Minibinder variants against an FPG-type domain-containing protein

Target, a Methanomassiliicoccales protein or one domain of it: MPYRIPPAKILSQSISEVIRSKGTVISQRKFSELVNANLRKKDPEYVASEERIRRMAIFKNLAKLHIHYRETKEPSDHGECPVCRSETKEIRNQTLSGENVRLGYRCTRCPYWTGPNKRIPVRYTFIALQQGVIEPAPKKRRKGDERYAQWKFA

Starting minibinder, 64 residues: QTIRELIQYLENQGYMRAFIRKYKDKIRKMNEKEILDFIKENLGIESMDEAYFLLDEMVDYLNQ

Backbone model:
């Protein structure tokens, strides 16, 4: 097997160590390079993808995420978040005439949003949380518990 | 609602663990992309979000 997949605890630890050491990392590629270098100190065969690293950083509240977008002329649509794959919700408001209009879509889990036209995430900046220490995840029920209840396996 | 949800949770968790146990030797030879594809094809999961969540659960279970 050419690769080992780090467990969530180990990946979370490596992400936290990198962001604590660097403070700010201005690209996904560099952040993933640093995280994978840190992982390989623990096990030389560990590898984590950019997307898994980004998702872990967001969902475990290990870093603040700033998203840089490229604007397009294509209409936005209701779909999964291009940053973390979570569900999006409509952003709606009322005009002065009382008409209910859709302003765009926002991610339910991360800072991604768009207006009437599609925006493409082109760069991610990862920023250490206050005091250079990653705050613990909330002590609420794990997301997995909720998701397991909703699934129907064959 | 809560009781029904808890029962469904325990059933799905048990099913997922039995699936992992059945295929653990195969899964241990796979990289991240291969496991994600395996999940989507063999469990009928279309969402990448759900596939990644299951990946994390499988890896945690196999490394206990």
């Amino acid at each position: 097997m050419p690769y080992r997949i780090p467990p969530a605890k180990i990946l979370s630890q490596s992400i936290s160590e990198v962001i604590r050491s660097k403070g700010t990392v201005i690209s996904q590629r560099k952040f993933s390079e640093l995280v994978n270098a840190n992982l390989r100190k623990k096990d030389p065969e560990y590898v984590a993808s950019e997307e898994r690293i980004r998702r872990m950083a967001i969902f475990k509240n290990l870093a603040k995420l700033h998203i840089h977008y490229r604007e397009t002329k294509e209409p936005s649509d209701h779909g999964e978040c291009p940053v973390c794959r979570s569900e999006t919700k409509e952003i709606r408001n009322q005009t002065l005439s009382g008409e209910n209009v859709r302003l765009g879509y926002r991610c339910t889990r991360c800072p991604y949003w768009t207006g009437p036209n599609k925006r493409i995430p082109v760069r991610y900046t990862f920023i250490a949380l206050q005091q250079g220490v990653i705050e613990p995840a909330p002590k609420k029920r794990r997301k997995g518990d909720e998701r397991y209840a909703q699934w129907k396996f064959a | 609602q809560t009781i029904r949800e808890l029962i469904q949770y325990l059933e799905n968790q048990g099913y997922m663990r039995a699936f992992i146990r059945k295929y653990k030797d195969k899964i241990r030879k796979m990289n991240e992309k291969e496991i994600l594809d395996f999940i989507k094809e063999n469990l009928g999961i279309e969402s990448m979000d759900e596939a990644y969540f299951l990946l994390d659960e499988m890896v945690d279970y196999l490394n206990q």

The starting binder has three helices. Helix 1 lies against the target's tail around Tyr148, helix 2 meets target Ile5 and Ser49, and helix 3 crosses target Arg52, Arg55 and Arg85. All structures here are predictions, and every binding verdict is computed from them, not measured. Mutations are always in the binder, and each variant is built on and compared with the incumbent, the best design so far.

1. Relative to the starting design, is the Gln8Arg, Asp56Lys variant predicted to bind tighter or looser? Result: Much looser. No reliable complex emerges. Gln8 in helix 1 rested on target Ala149, and Asp56 in helix 3 formed a salt bridge with target Arg52. Lysine would put like charges together, a plausible cause, though Gln8Arg may contribute.

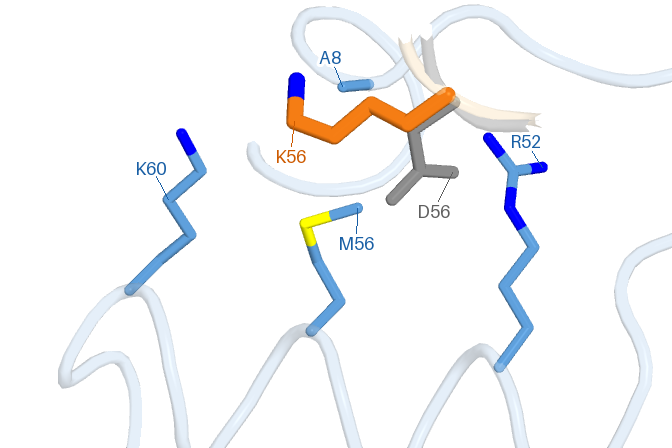
Asp56Lys near target Arg52 and Met56, with the old side chain gray, the new one orange and target residues blue. Each close-up shows one of several predicted models, with close polar atoms joined by dashes; only those that persist from model to model count as bonds in the text.

2. Are Asp49His and Tyr52Phe, both in helix 3, a predicted help, a hindrance or neither? Result: A hindrance. His49 hydrogen-bonds to target Arg55 but lacks the aspartate's salt bridges to target Arg55 and Arg147. Phe52 keeps the tyrosine's packing against target Glu51, Arg52 and Arg55 as the binder shifts, so the lost charge is the more visible suspect.

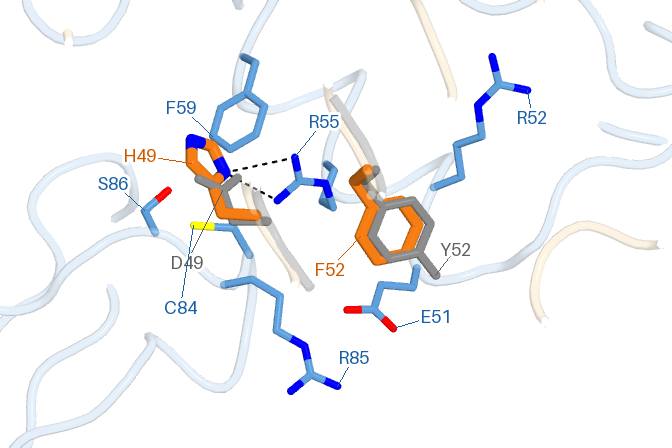
Asp49His and Tyr52Phe with target Glu51, Arg52, Arg55 and Arg85.

3. Give a verdict on Asp49Phe with Leu54Phe: tighter, looser or the same in the model? Result: Far looser. The binder finds no dependable placement. Phenylalanine cannot replace Asp49's salt bridges, and a ring may fit poorly where Leu54 of helix 3 met target Trp151.

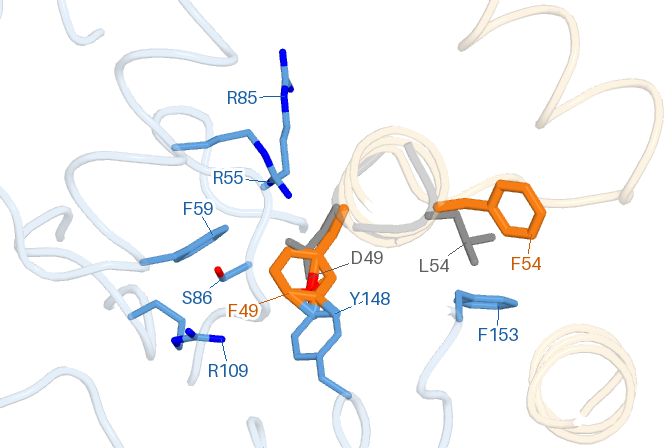
Asp49Phe and Leu54Phe with target Arg55, Arg85 and Tyr148.

4. Does Glu32Thr with Tyr52Arg impair predicted binding? Result: Yes, severely. The docking becomes uncertain. Glu32 in helix 2 hydrogen-bonded to both the backbone and side chain of target Ser49, which threonine is probably too short to do. Arginine at binder position 52 would also face two target arginines.

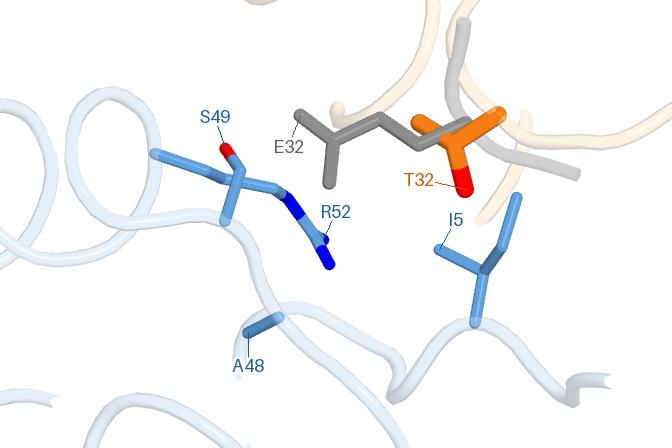
Glu32Thr beside target Ser49 and Arg52.

5. Is the Ile35Leu, Asp56Glu variant modelled as a tighter or a looser binder? Result: Tighter. Leu35 in helix 2 still packs against target Ile5, and Glu56 retains the salt bridge to target Arg52. Binder Glu32 gains packing with target Ser49, as does binder Leu55 with target Arg52. Keeping the chemistry while changing the shape seems to improve the fit, though neither mutation can be credited alone. Both are carried forward.

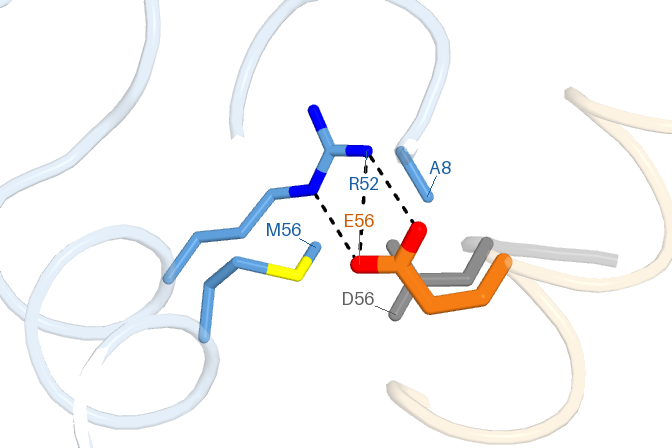
Asp56Glu with target Ala8, Arg52 and Met56.

6. What is the computed verdict on Met16Val with Asn31Tyr: help, hindrance or neither? Result: A help. Asn31, in the loop before helix 2, only grazed the target's N-terminus, whereas Tyr31 packs against target Arg4 and hydrogen-bonds to it. The binder shifts, and its Lys29 backbone also bonds to that arginine. These gains apparently outweigh Val16 in helix 1 giving up methionine's contacts with target Tyr148 and Trp151. This variant becomes the incumbent.

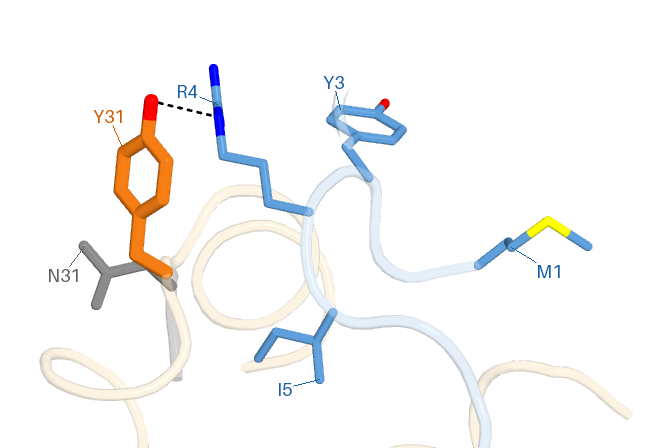
Asn31Tyr with target Tyr3, Arg4 and Ile5.

7. Is predicted binding tighter, looser or the same with Asp49Arg and Tyr52Leu? Result: Much looser. Arg49 forfeits the salt bridge to target Arg55 and only brushes the loop around target Arg85. Leu52 reaches just target Arg55, one of tyrosine's three partners, and binder Glu32 loses its packing on target Ser49. Reversed charge and a smaller packing surface probably both cost something.

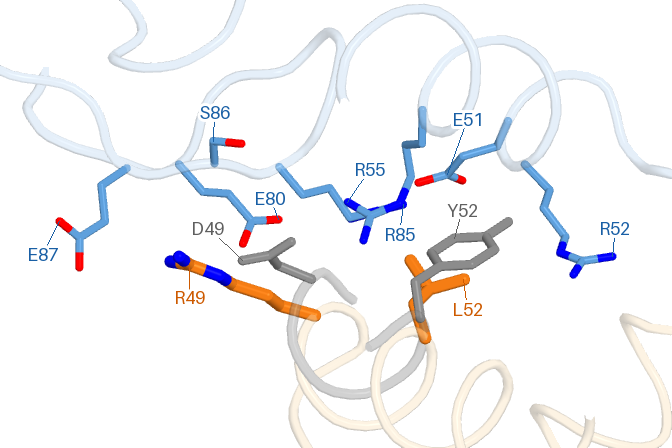
Asp49Arg and Tyr52Leu with target Glu51, Arg52, Arg55 and Arg85.

8. Are Asp49Glu and Glu56Asn expected to impair binding? Result: Yes, greatly. Glu49 pairs with target Arg109 instead of Arg55, and neutral Asn56 reduces the salt bridge with target Arg52 to a hydrogen bond. The binder moves, and its Lys29 and Tyr31 release target Arg4, although its Asn63 bonds there instead. Charge alone may not suffice at position 49, but the second mutation clouds that inference.

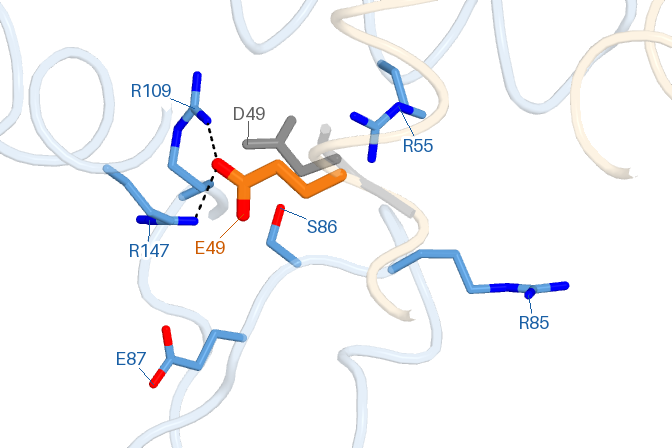
Asp49Glu with target Arg55, Ser86 and Arg109.

9. Against the incumbent, is the Glu32Asp, Asn63Asp variant computed to be tighter or looser? Result: Far looser. No convincing binding mode remains. Asp32 keeps the charge but is one carbon shorter, perhaps too short to bond to target Ser49. Asn63, near the end of helix 3, had rested on target Pro7.

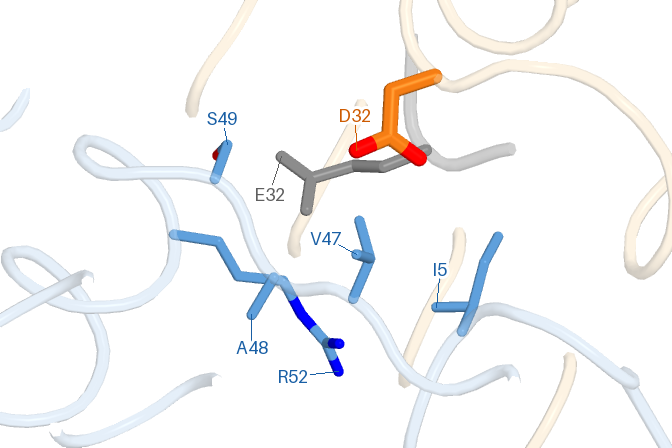
Glu32Asp near target Ser49 and Arg52.

10. Do Arg28Glu and Asp49Phe help or hinder in the prediction? Result: They hinder. Glu28 in helix 1 preserves arginine's packing on target Met1 and Pro2 and the backbone bond to target Tyr3, and adds a bond to the Met1 backbone. Phe49 lies against target Arg85 and Ser86 but cannot pair with target Arg55. That loss is the likelier cause, and a new bond from binder Ser47 to target Glu80 does not make up for it.

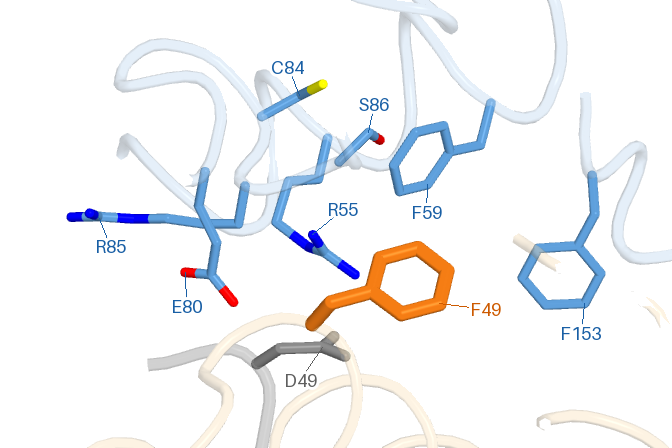
Asp49Phe with target Arg55, Arg85 and Ser86.

11. Give the modelled verdict on Lys29Glu with Tyr31Asp: tighter, looser or the same? Result: Looser. Lys29 in helix 1 packed on target Tyr3, and both original residues bonded to target Arg4. In the shifted complex, Glu29 and Asp31 merely skim target Tyr3 and Ile5. Acids might seem suited to an arginine, yet neither engages it.

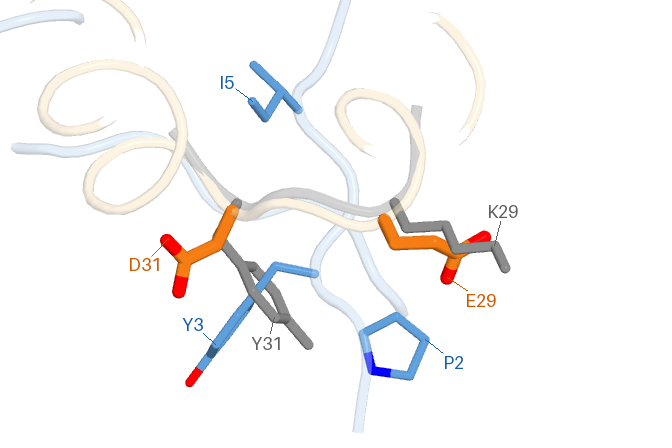
Lys29Glu and Tyr31Asp with target Pro2, Tyr3 and Ile5.

12. Does Glu32Asp with Leu35Asn impair computed binding? Result: Yes, sharply. The model cannot place the binder with confidence. The acid facing target Ser49 is again shortened, and polar asparagine is probably a poor substitute for leucine against hydrophobic target Ile5.

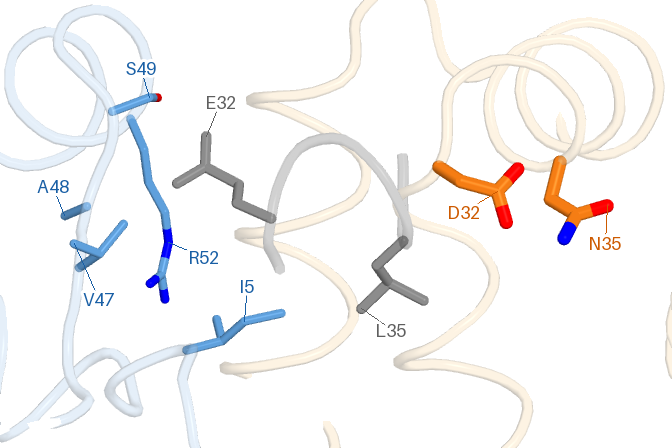
Glu32Asp and Leu35Asn with target Ile5, Ser49 and Arg52.

13. Is the Phe53Tyr, Asn63Asp variant predicted to hold the target more tightly or more loosely? Result: More loosely. Phe53 in helix 3 hardly reached target Arg55, while Tyr53 packs on target Arg147 as the binder shifts. Asp63 still meets target Pro7. These contacts do not explain the decline, but it is milder than in variant 9, which casts further suspicion on Glu32Asp.

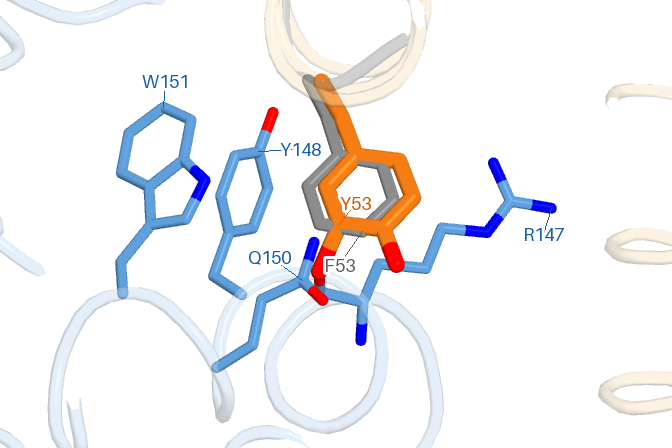
Phe53Tyr with target Arg147, Tyr148 and Trp151.

14. Are Arg28Leu and Leu62Ala an expected help, a hindrance or neither? Result: A hindrance. The binder shifts, and Leu28 loses arginine's contacts with target Met1, Pro2 and Tyr3, only grazing target Arg4. Ala62 in helix 3 gives up leucine's packing on target Pro2. Both changes seem to loosen the hold on the target's N-terminus.

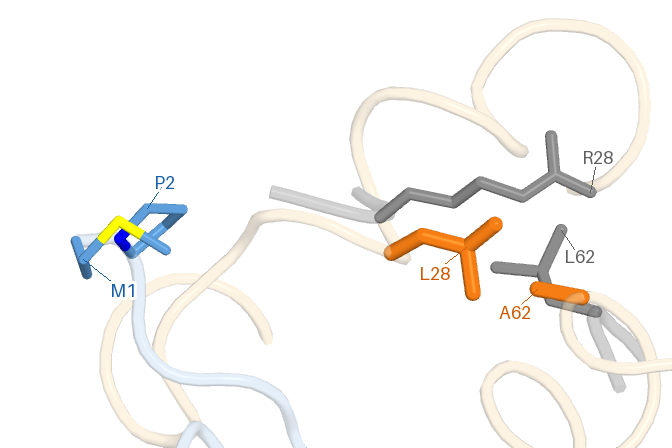
Arg28Leu and Leu62Ala beside target Met1 and Pro2.

15. Tighter, looser or the same: what is predicted for Glu32Met with Met48Tyr? Result: Much looser. No trustworthy complex forms. Methionine has roughly glutamate's length but no carboxylate to bond with target Ser49. A rigid tyrosine may also fit badly where flexible Met48 of helix 3 lay against target Arg85.

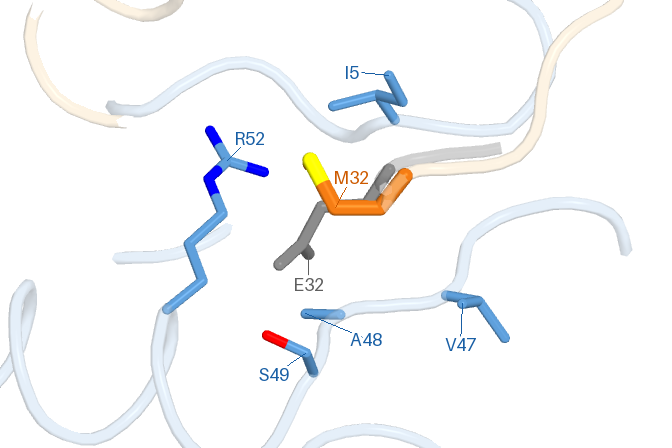
Glu32Met near target Ser49 and Arg52.

16. Does Arg28Glu with Leu55Ala impair modelled binding? Result: Yes, heavily. The binder's position becomes unreliable. Glu28 could keep its contacts with the target's N-terminus in variant 10, so suspicion leans toward alanine removing the packing of Leu55, in helix 3, on target Arg52.

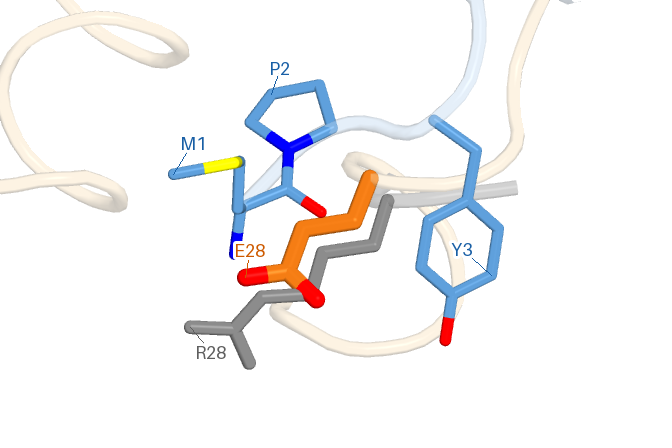
Arg28Glu with target Met1, Pro2 and Tyr3.

17. Next to the incumbent, is the Met30Leu, Tyr52Phe variant expected to be tighter or looser? Result: Looser. Loop residue 30 has only glancing contact with target Ile5 either way. Phe52 keeps all three of tyrosine's partners, and binder Phe53 gains target Arg147 as the complex shifts. The contacts leave the loss unexplained, although Tyr52Phe also appears in variant 2, so the hydroxyl may matter.

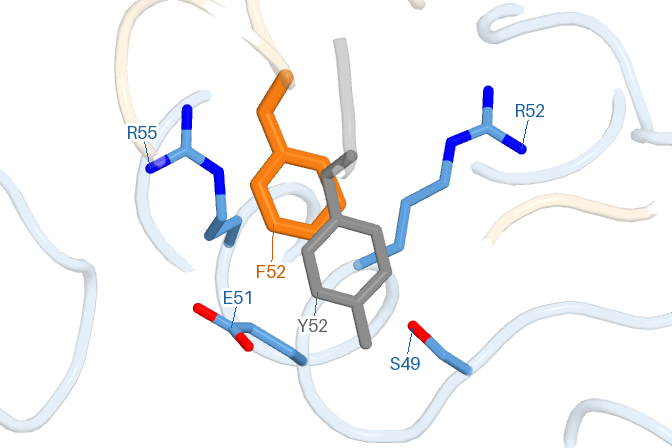
Tyr52Phe with target Glu51, Arg52 and Arg55.

18. What is the predicted verdict on Arg28Glu with Tyr31Asn: help, hindrance or neither? Result: A hindrance. The binder shifts, leaving Glu28 without a lasting contact, while Asn31 rests on target Tyr3 instead of bonding to target Arg4. Binder Lys29 also loses its bond to that arginine. New packing of binder Tyr15 on target Trp151 and binder Glu32 on target Ile5 apparently does not compensate.

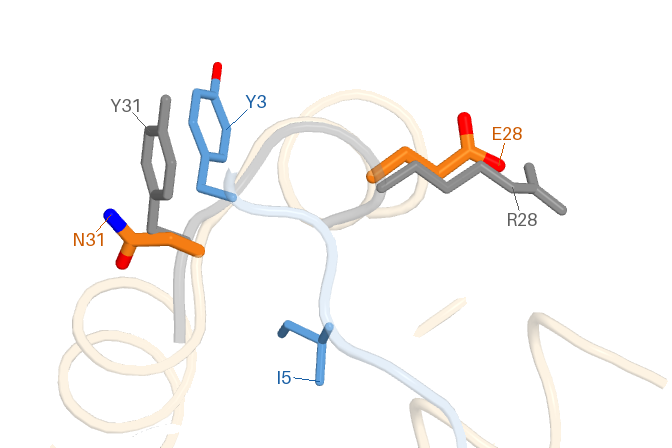
Tyr31Asn and Arg28Glu with target Tyr3 and Ile5.

The best design is variant 6, which carries Met16Val, Asn31Tyr, Ile35Leu and Asp56Glu and is predicted to bind far better than the start, with a confidently modelled interface.

Final sequence: QTIRELIQYLENQGYVRAFIRKYKDKIRKMYEKELLDFIKENLGIESMDEAYFLLEEMVDYLNQ

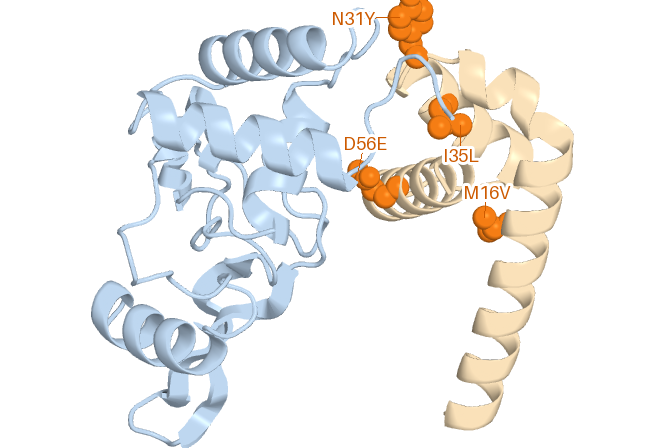
The final complex, with the target pale blue, the binder pale orange and side chains that differ from the start as orange spheres.

Since mutations came in pairs, single-position preferences are inferences. On the target's arginine-bearing helix, the predictions favor binder Asp49 pairing with target Arg55 and binder Glu56 with target Arg52, with the ring of binder Tyr52 and the hydrophobic Leu55 packed alongside. They also favor binder Glu32, which has both the reach and the carboxylate to bond to target Ser49, and retain binder Met48 against target Arg85.

At the target's N-terminus, the predictions favor binder Arg28 along target Met1 to Tyr3, and binder Tyr31 and the Lys29 backbone on target Arg4. Hydrophobic binder Leu35, Val59 and Leu62 cover target Pro2, Ile5 and Pro7, with binder Asn63 also on that last proline. They disfavor positive charges at binder positions 49, 52 and 56, loss of the acids at 49 and 56, shortening or neutralizing Glu32, and small or small polar replacements for the packing residues at 31, 35, 55 and 62.